Substitutions in a minibinder against a sensory transduction regulatory protein

The target was a sensory transduction regulatory protein from Alphaproteobacteria.

Target sequence: MATDVLIIEDEPLIAMDIEEMVESLGHRVVGTARTHAEAVTMFGKTRPKMVLADIQLADGSSGIEAVNEILSSTSVPVIFITAFPERLLTGERPEPAFLVTKPFNPDMVKALISQALFFDRQAKAAA

Starting binder sequence: QNSLKSLAGYRPWFYLQSDGILQLRDKNNNLIVEIDLEKGKVLFVDEKKVKEVPLQILLFIRNILKELKDYEGVEIDFDGRIKVKLLSQ

Predicted complex (target, then binder):
Amino acid sequence: MATDVLIIEDEPLIAMDIEEMVESLGHRVVGTARTHAEAVTMFGKTRPKMVLADIQLADGSSGIEAVNEILSSTSVPVIFITAFPERLLTGERPEPAFLVTKPFNPDMVKALISQALFFDRQAKAAA
Amino acid sequence: QNSLKSLAGYRPWFYLQSDGILQLRDKNNNLIVEIDLEKGKVLFVDEKKVKEVPLQILLFIRNILKELKDYEGVEIDFDGRIKVKLLSQ
């Protein structure tokens, strides 16, 4: 029932807001990574079933590159939550592609999270 | 095994903007559907491209609207497959 979720976000107050949304849906935050390297390490250790990621990270590293590395070996739904959507709108994006612009409405993002997980479950059952 | 890749190779973007506008775009970034989630109104539908969108993707949109709870149903009519209505069109 509960889904393990990794958050990739370097702004602590925003990360807390995202954690609250995830936990309010009955899911579990298994890590909050602030850099590309942390994200990959935490993903390997915790094996989450969903990733919520910003594009621009603390060390100047890229959330897009972190997600690309993660998705190279596994398949989980990813939602990008970012103030800088333009890098994803130009066609350089990992799959599956869900994009949310900051600031965000928590109820709408929670609905998106729920549907992304439902959709992933449906696709995997059909295989 | 990728959930969105297994939908017959269709690869949509769902883009939720800060003002509550939800967009469905194709792999080439062409706008297919645009909905104001704050008002529950359909702003744009590309009538040709939307017929090519897999049903599961369109149900995603309908389910989002239903989860937000203040809207009547969303209806899109697909010849011979299923009817999902967008009532504000």

However plausible, the structures and binding effects described here were computed, not measured.

Trial 1 combined Q1D, F14H, Y15F and L16V, which were predicted to weaken binding greatly relative to the starting design, so that design remained the current lead. Binder Phe14 and Leu16 had paired with a target strand through backbone hydrogen bonds, while Tyr15 between them had hydrogen-bonded to target Thr101. The variant could not be placed reliably. Losing a hydroxyl and some nonpolar surface may have undermined the pairing, but no substitution was tested alone.

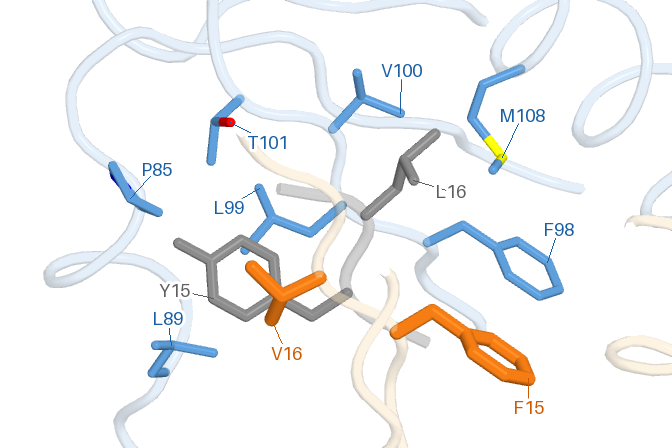
Y15F and L16V near target Leu99, Val100 and Thr101, with old side chains gray, new ones orange and target residues blue. Each close-up shows one of several predicted models, with close polar atoms joined by dashes; the discussion ignores those that don't recur across predictions.

Trial 2 looked at L4K, N29S and E67L, and the prediction was essentially unchanged binding, so none was kept. Binder position 4 lost its contact with target Phe98, and Ser29 hydrogen-bonded to target Arg93 in place of the Leu89 backbone. Binder Leu67 stayed against target Ala111 and also reached Gln115. Either these contacts mattered little or the gains offset the losses.

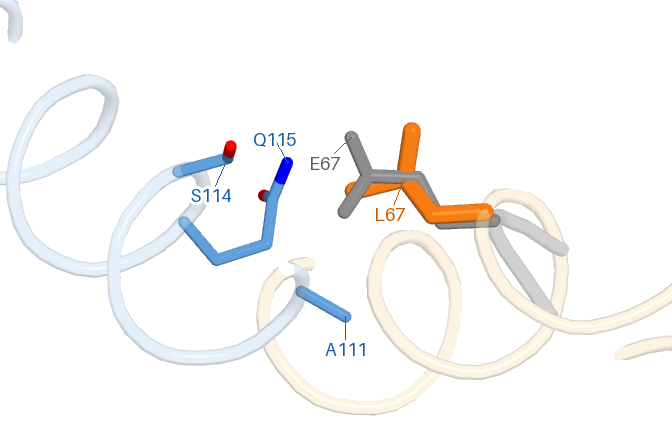
E67L beside target Ala111, Ser114 and Gln115.

Upon R11S, I57E and N63L in trial 3, the complex was predicted to form far less readily, and the variant was dropped. Binder Arg11 had made a salt bridge with target Glu95, and binder Asn63 a hydrogen bond with target Gln115, interactions their replacements could not reproduce. Binder Ile57 had lacked a consistent target contact, though a charge there might have disturbed the binder itself. No dependable model of the complex emerged to separate these possibilities.

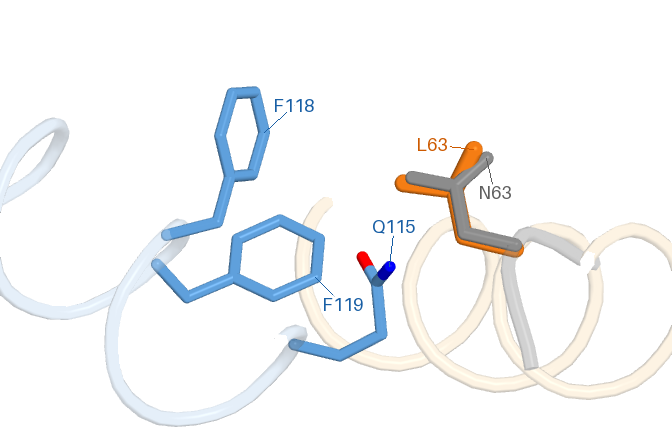
N63L beside target Gln115, Phe118 and Phe119.

With N2Q, Y15K, K27I and L37F installed in trial 4, the design was predicted to be a far inferior binder and was discarded. Binder Tyr15 had rested against target Pro85, Leu89 and Leu99, and binder Leu37 against target Met108; the other two positions had only grazed the target. A charged lysine may have suited the nonpolar patch around position 15 poorly, although the variant's placement was too uncertain to show this.

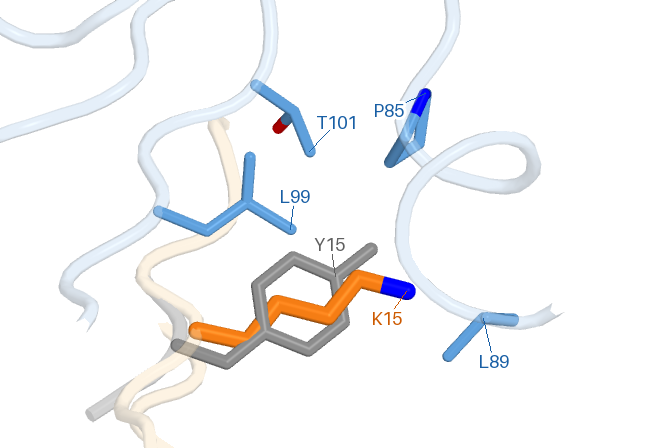
Y15K among target Pro85, Leu89, Leu99 and Thr101.

For the Y15L, D26W, F60V and E67Y variant of trial 5, binding was expected to be much weaker than the current lead's, and the lead stood. No trustworthy arrangement was found. Binder Phe60 had reached from a helix to target Phe98, Leu112, Gln115 and Phe119, and valine was probably too short to span that surface. The new aromatic side chains, at positions formerly near target Arg93 and Ala111, could also have contributed.

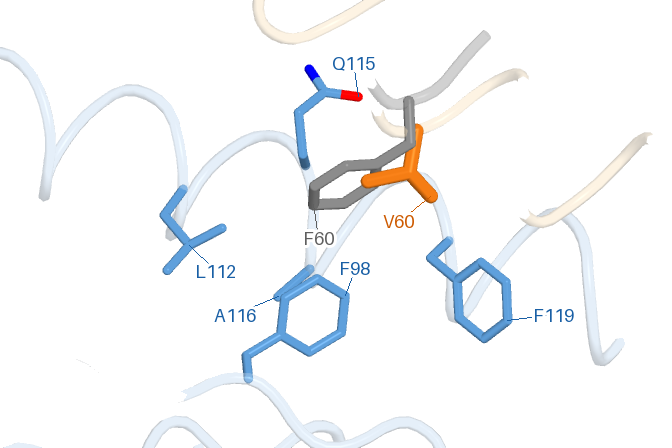
F60V among target Phe98, Leu112, Gln115 and Phe119.

The N2S, L4A and G20N variant of trial 6 showed much weaker predicted binding than the current lead and was set aside. The binder shifted, losing the hydrogen bonds from its Phe14 to target Ala97 and from its Tyr15 to target Thr101, although its Leu16 gained one to Thr101. Binder position 4 also left target Phe98. Binder Gly20 had lain just within reach of target Met108, so there may have been little room for asparagine.

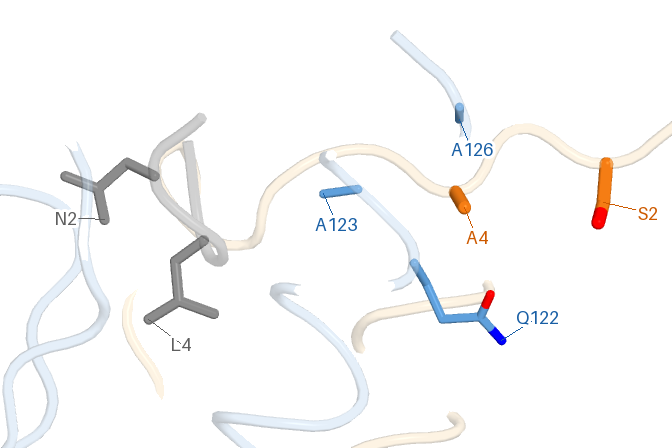
L4A and N2S with target Gln122, Ala123 and Ala126, the old binder overlaid on the new pose.

In trial 7, R11E, N29G and Q56D left predicted binding about the same and were not carried forward. Binder Glu11 still lay against target Glu95, but like charges now replaced a salt bridge. Binder position 29 lost its hydrogen bond to target Leu89, Asp56 stayed on target Phe119, and binder Lys27 gained a backbone hydrogen bond to target Arg93. Tolerance of the charge reversal suggested that the salt bridge was dispensable.

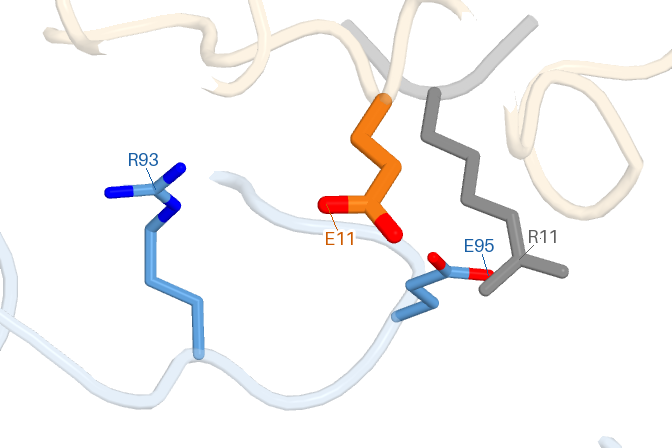
R11E near target Arg93 and Glu95.

Trial 8 examined S6G, Y15Q, E38D and I64F, and the prediction was reduced binding, leaving the current lead in place. Binder Gln15 retained only target Leu99 from the tyrosine's partners, and the shorter Asp38 scarcely reached target Met108. Binder Phe64 traded target Gln115 for Met108, while binder Asn63 lost its hydrogen bond to Gln115 and binder Leu68 left target Asp107. The larger ring may have unsettled its neighbours along the helix.

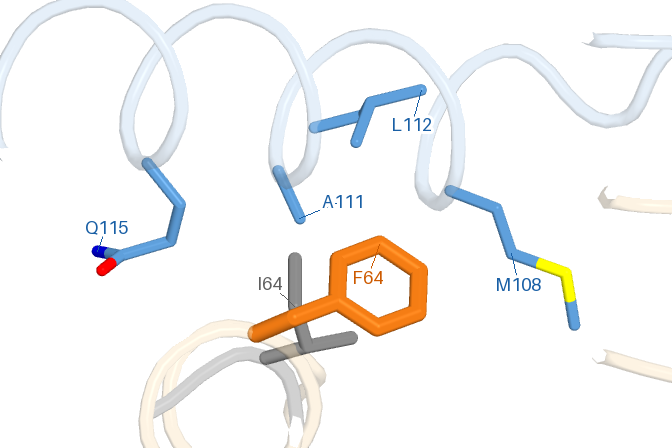
I64F among target Met108, Ala111, Leu112 and Gln115.

Upon L4S, R11K, W13Y and Y15L in trial 9, the complex was predicted to form about as readily, and the current lead was retained. Binder Tyr13 met target Leu89 and Ala97, where tryptophan had met Arg93, Ala97 and Leu99. Binder Ser4 left target Phe98, and Lys11 touched target Glu95 without a salt bridge. Binder Leu15 kept only target Leu99, so the tyrosine's hydrogen bond to Thr101 appeared inessential, at least in this combination.

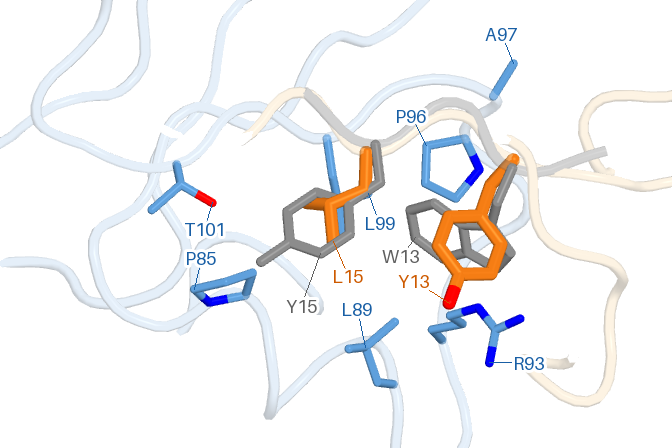
W13Y and Y15L near target Leu89, Ala97, Leu99 and Thr101.

With S6N, R11K, N29L and L68W installed, trial 10 gave a predicted inferior binder, which was not kept. Binder Leu29 exchanged a hydrogen bond for packing against target Leu89 and Arg93. Binder Trp68 held on to target Asp107 and Met108 and added Asn105, but binder Gln56, far along the same helix, lost target Phe119. Extra bulk at one end may have loosened the other.

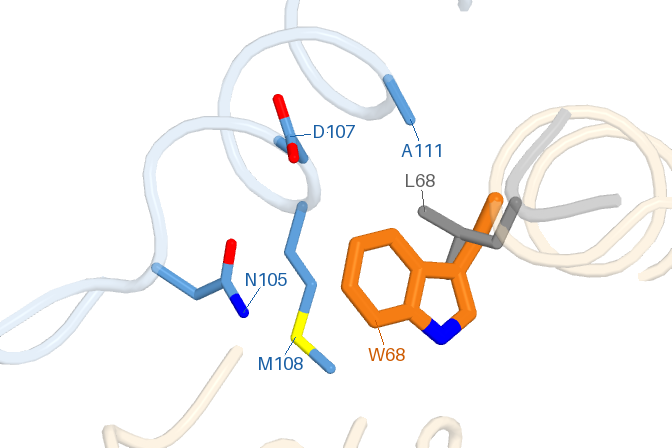
L68W beside target Asn105, Asp107 and Met108.

For the S3F, L4Q and L68R variant of trial 11, binding was expected to be weaker than the current lead's, so it was dropped. Binder position 3 gave up its hydrogen bond to target Asp120 and took over the contact with target Phe98 from position 4. Binder Arg68 only brushed target Met108, and binder Ile64 lost target Ala111. As in trial 10, leucine may have fitted position 68 better than a larger side chain.

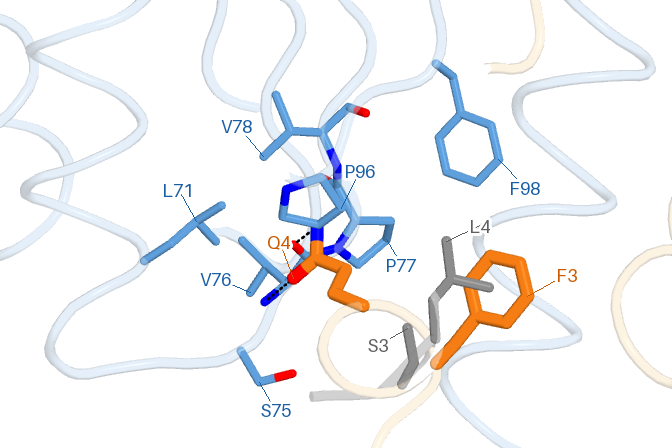
L4Q and S3F near target Ser75, Pro77 and Phe98.

The L4P, L7P, P12L and Y15L variant of trial 12 showed far weaker predicted binding than the current lead and was discarded. The binder moved, and its Leu12 formed a backbone hydrogen bond with target Leu99, previously the partner of binder Phe14 and Leu16. Binder Leu15 was left skimming target Thr101, and binder Arg11 approached the like-charged target Arg93. Replacing proline freed a backbone amide, which may have encouraged the strand to pair out of register.

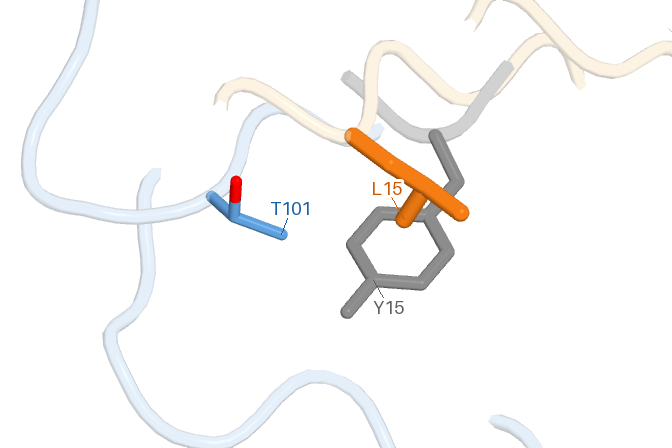
Y15L with target Thr101, the old binder overlaid on the new pose.

In trial 13, S3T, L7I, L16F and G20S sharply weakened predicted binding and were rejected. Binder Phe16 preserved the strand pairing and additionally reached target Leu112. However, the binder lost its Tyr15 hydrogen bond to target Thr101, along with contacts from positions 3, 18 and 56 to target Asp120, Pro103 and Phe119, respectively. Enlarging both 16 and 20 near target Met108 may have caused crowding, though the mixed gains and losses did not explain so large a drop.

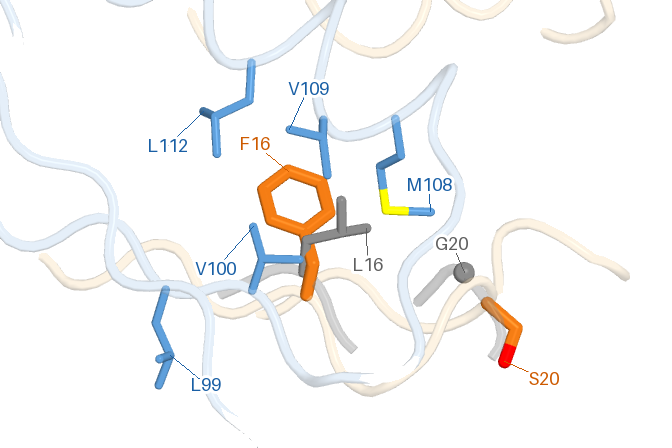
L16F and G20S near target Val100, Met108 and Leu112.

Trial 14 looked at L4S, W13Y, I57Y and I64V, and the prediction was enhanced binding, so this variant became the current lead. Binder Tyr57 reached target Phe119, which isoleucine had not, and binder Tyr13 lay against target Leu89, Arg93 and Ala97. The smaller binder Val64 kept target Leu112 and Gln115 while releasing Ala111. Elsewhere in the binder, Leu16 gained target Leu112 and Lys27 a backbone hydrogen bond to target Arg93, while positions 4 and 15 lost target Phe98 and Leu89, respectively. Because L4S and W13Y had appeared in the neutral trial 9, the new aromatic contact and a snugger helix were plausible causes, though neither was isolated.

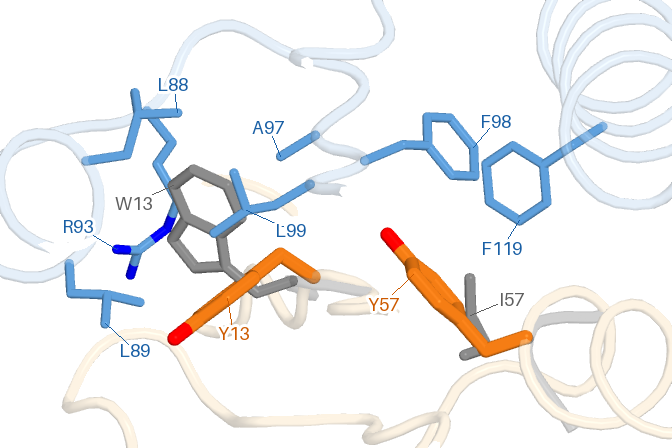
W13Y and I57Y with target Leu89, Arg93, Ala97 and Phe119.

Upon Y15F, L16I, N63D and D70E in trial 15, the complex was predicted to form less readily than with the new lead, which stayed. Binder Ile16 lost the backbone hydrogen bonds to target Leu99 and Thr101, and binder Phe15 barely reached Leu99. Binder Asp63 still touched target Gln115 but no longer hydrogen-bonded to it. Isoleucine, like the valine of trial 1, branches close to the backbone, a shape that may have fitted position 16 poorly.

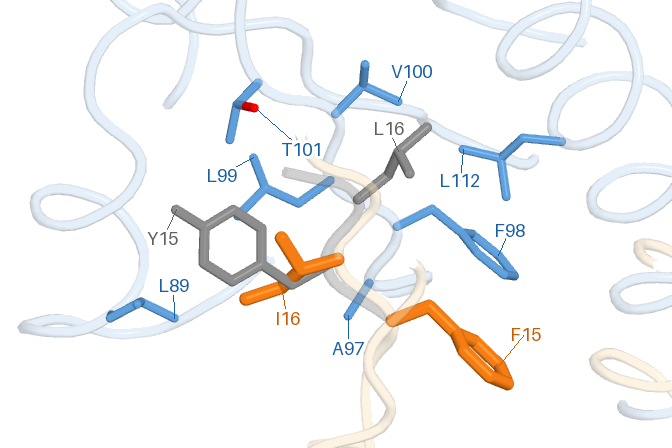
L16I and Y15F near target Leu99, Val100, Thr101 and Leu112.

With R11A, E38I and F60H installed in trial 16, the design was predicted to be a much poorer binder and was not adopted. Its position on the target was unresolved. Binder Arg11 had formed salt bridges with target Glu92 and Glu95 in the current lead, and binder Glu38 had leaned on target Met108. Histidine kept a ring at position 60 but was perhaps too small and polar for target Phe98, Leu112 and Phe119.

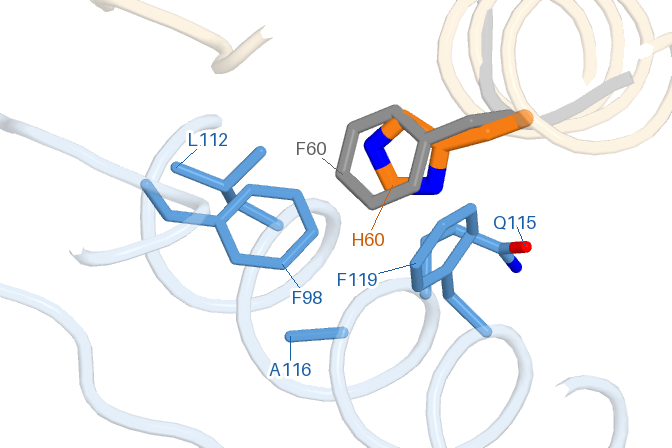
F60H among target Phe98, Leu112, Gln115 and Phe119.

For the A8K, R11K and P12A variant of trial 17, binding was expected to be stronger than the current lead's, and all three substitutions were carried forward. Binder Lys11 kept the salt bridge to target Glu95 but not that to Glu92. Binder Lys8 and Ala12 made only glancing contact with target Ala126 and Ala97, respectively, and binder Glu38 eased away from target Met108. These contacts did not explain the gain.

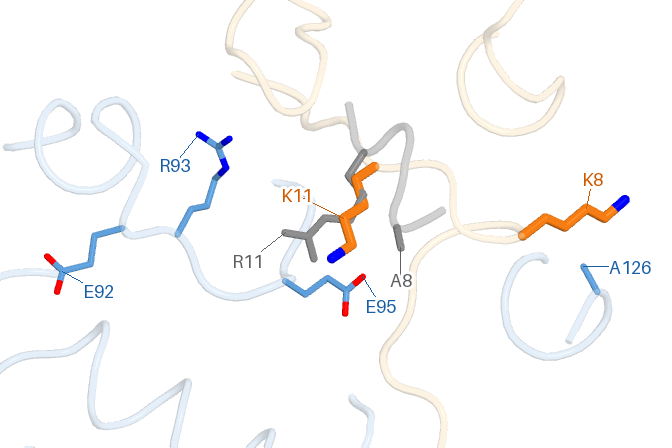
R11K and A8K with target Glu92, Glu95 and Ala126.

The S18I, E38L and F60D variant of trial 18 showed far weaker predicted binding than the current lead and was dropped. No reliable placement was found. Binder Ser18 had sat against target Pro103, where isoleucine may have been too bulky. Aspartate at binder position 60 put a short, charged side chain opposite a largely nonpolar surface, a likely liability given the results with valine and histidine.

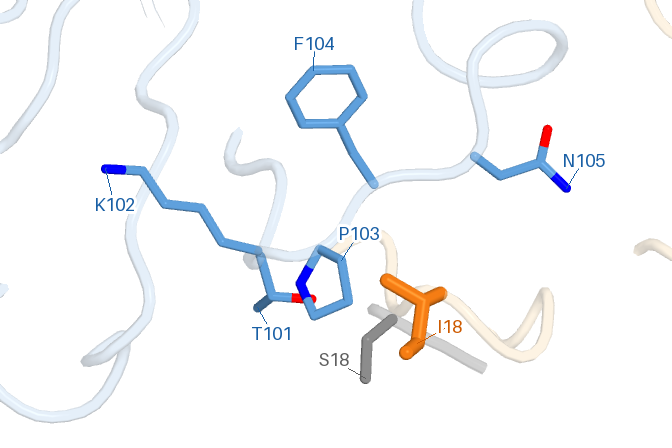
S18I beside target Thr101, Lys102 and Pro103.

The best design overall came from trial 17. It carried L4S, A8K, R11K, P12A, W13Y, I57Y and I64V, had a confidently modelled interface, and was predicted to bind far better than the starting design.

Final binder sequence: QNSSKSLKGYKAYFYLQSDGILQLRDKNNNLIVEIDLEKGKVLFVDEKKVKEVPLQYLLFIRNVLKELKDYEGVEIDFDGRIKVKLLSQ

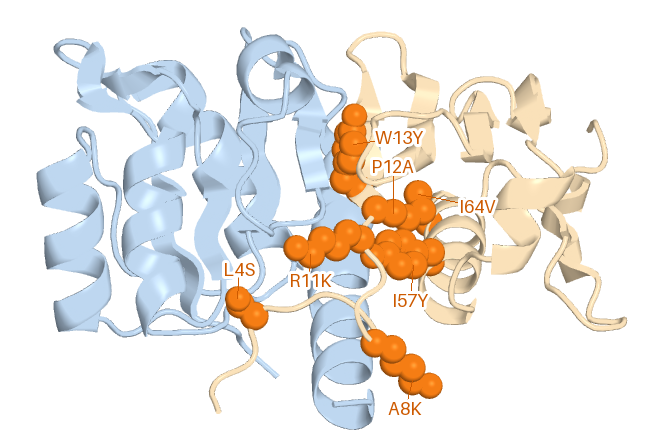
The whole final complex, with the target pale blue, the binder pale orange and side chains that differ from the start as orange spheres.

The predictions favored a binder that paired a strand with target Ala97 through Thr101 and laid a helix across target Met108, Leu112, Gln115 and Phe119. On the binder's strand, they favored aromatic residues at 13 and 14, tyrosine at 15 (with leucine tolerated once) and leucine at 16. On its helix, they favored phenylalanine at 60, tyrosine at 57 beside target Phe119, asparagine at 63 to hydrogen-bond with target Gln115, a compact aliphatic residue at 64 and leucine at 68. Binder loop positions 4, 11 and 29 accepted varied chemistry.

The predictions disfavored small or polar replacements for binder Phe60, beta-branched or aromatic residues at 16, side chains in place of Gly20, and extra bulk at 64 or 68. Because every trial combined substitutions, each of these preferences remained an inference.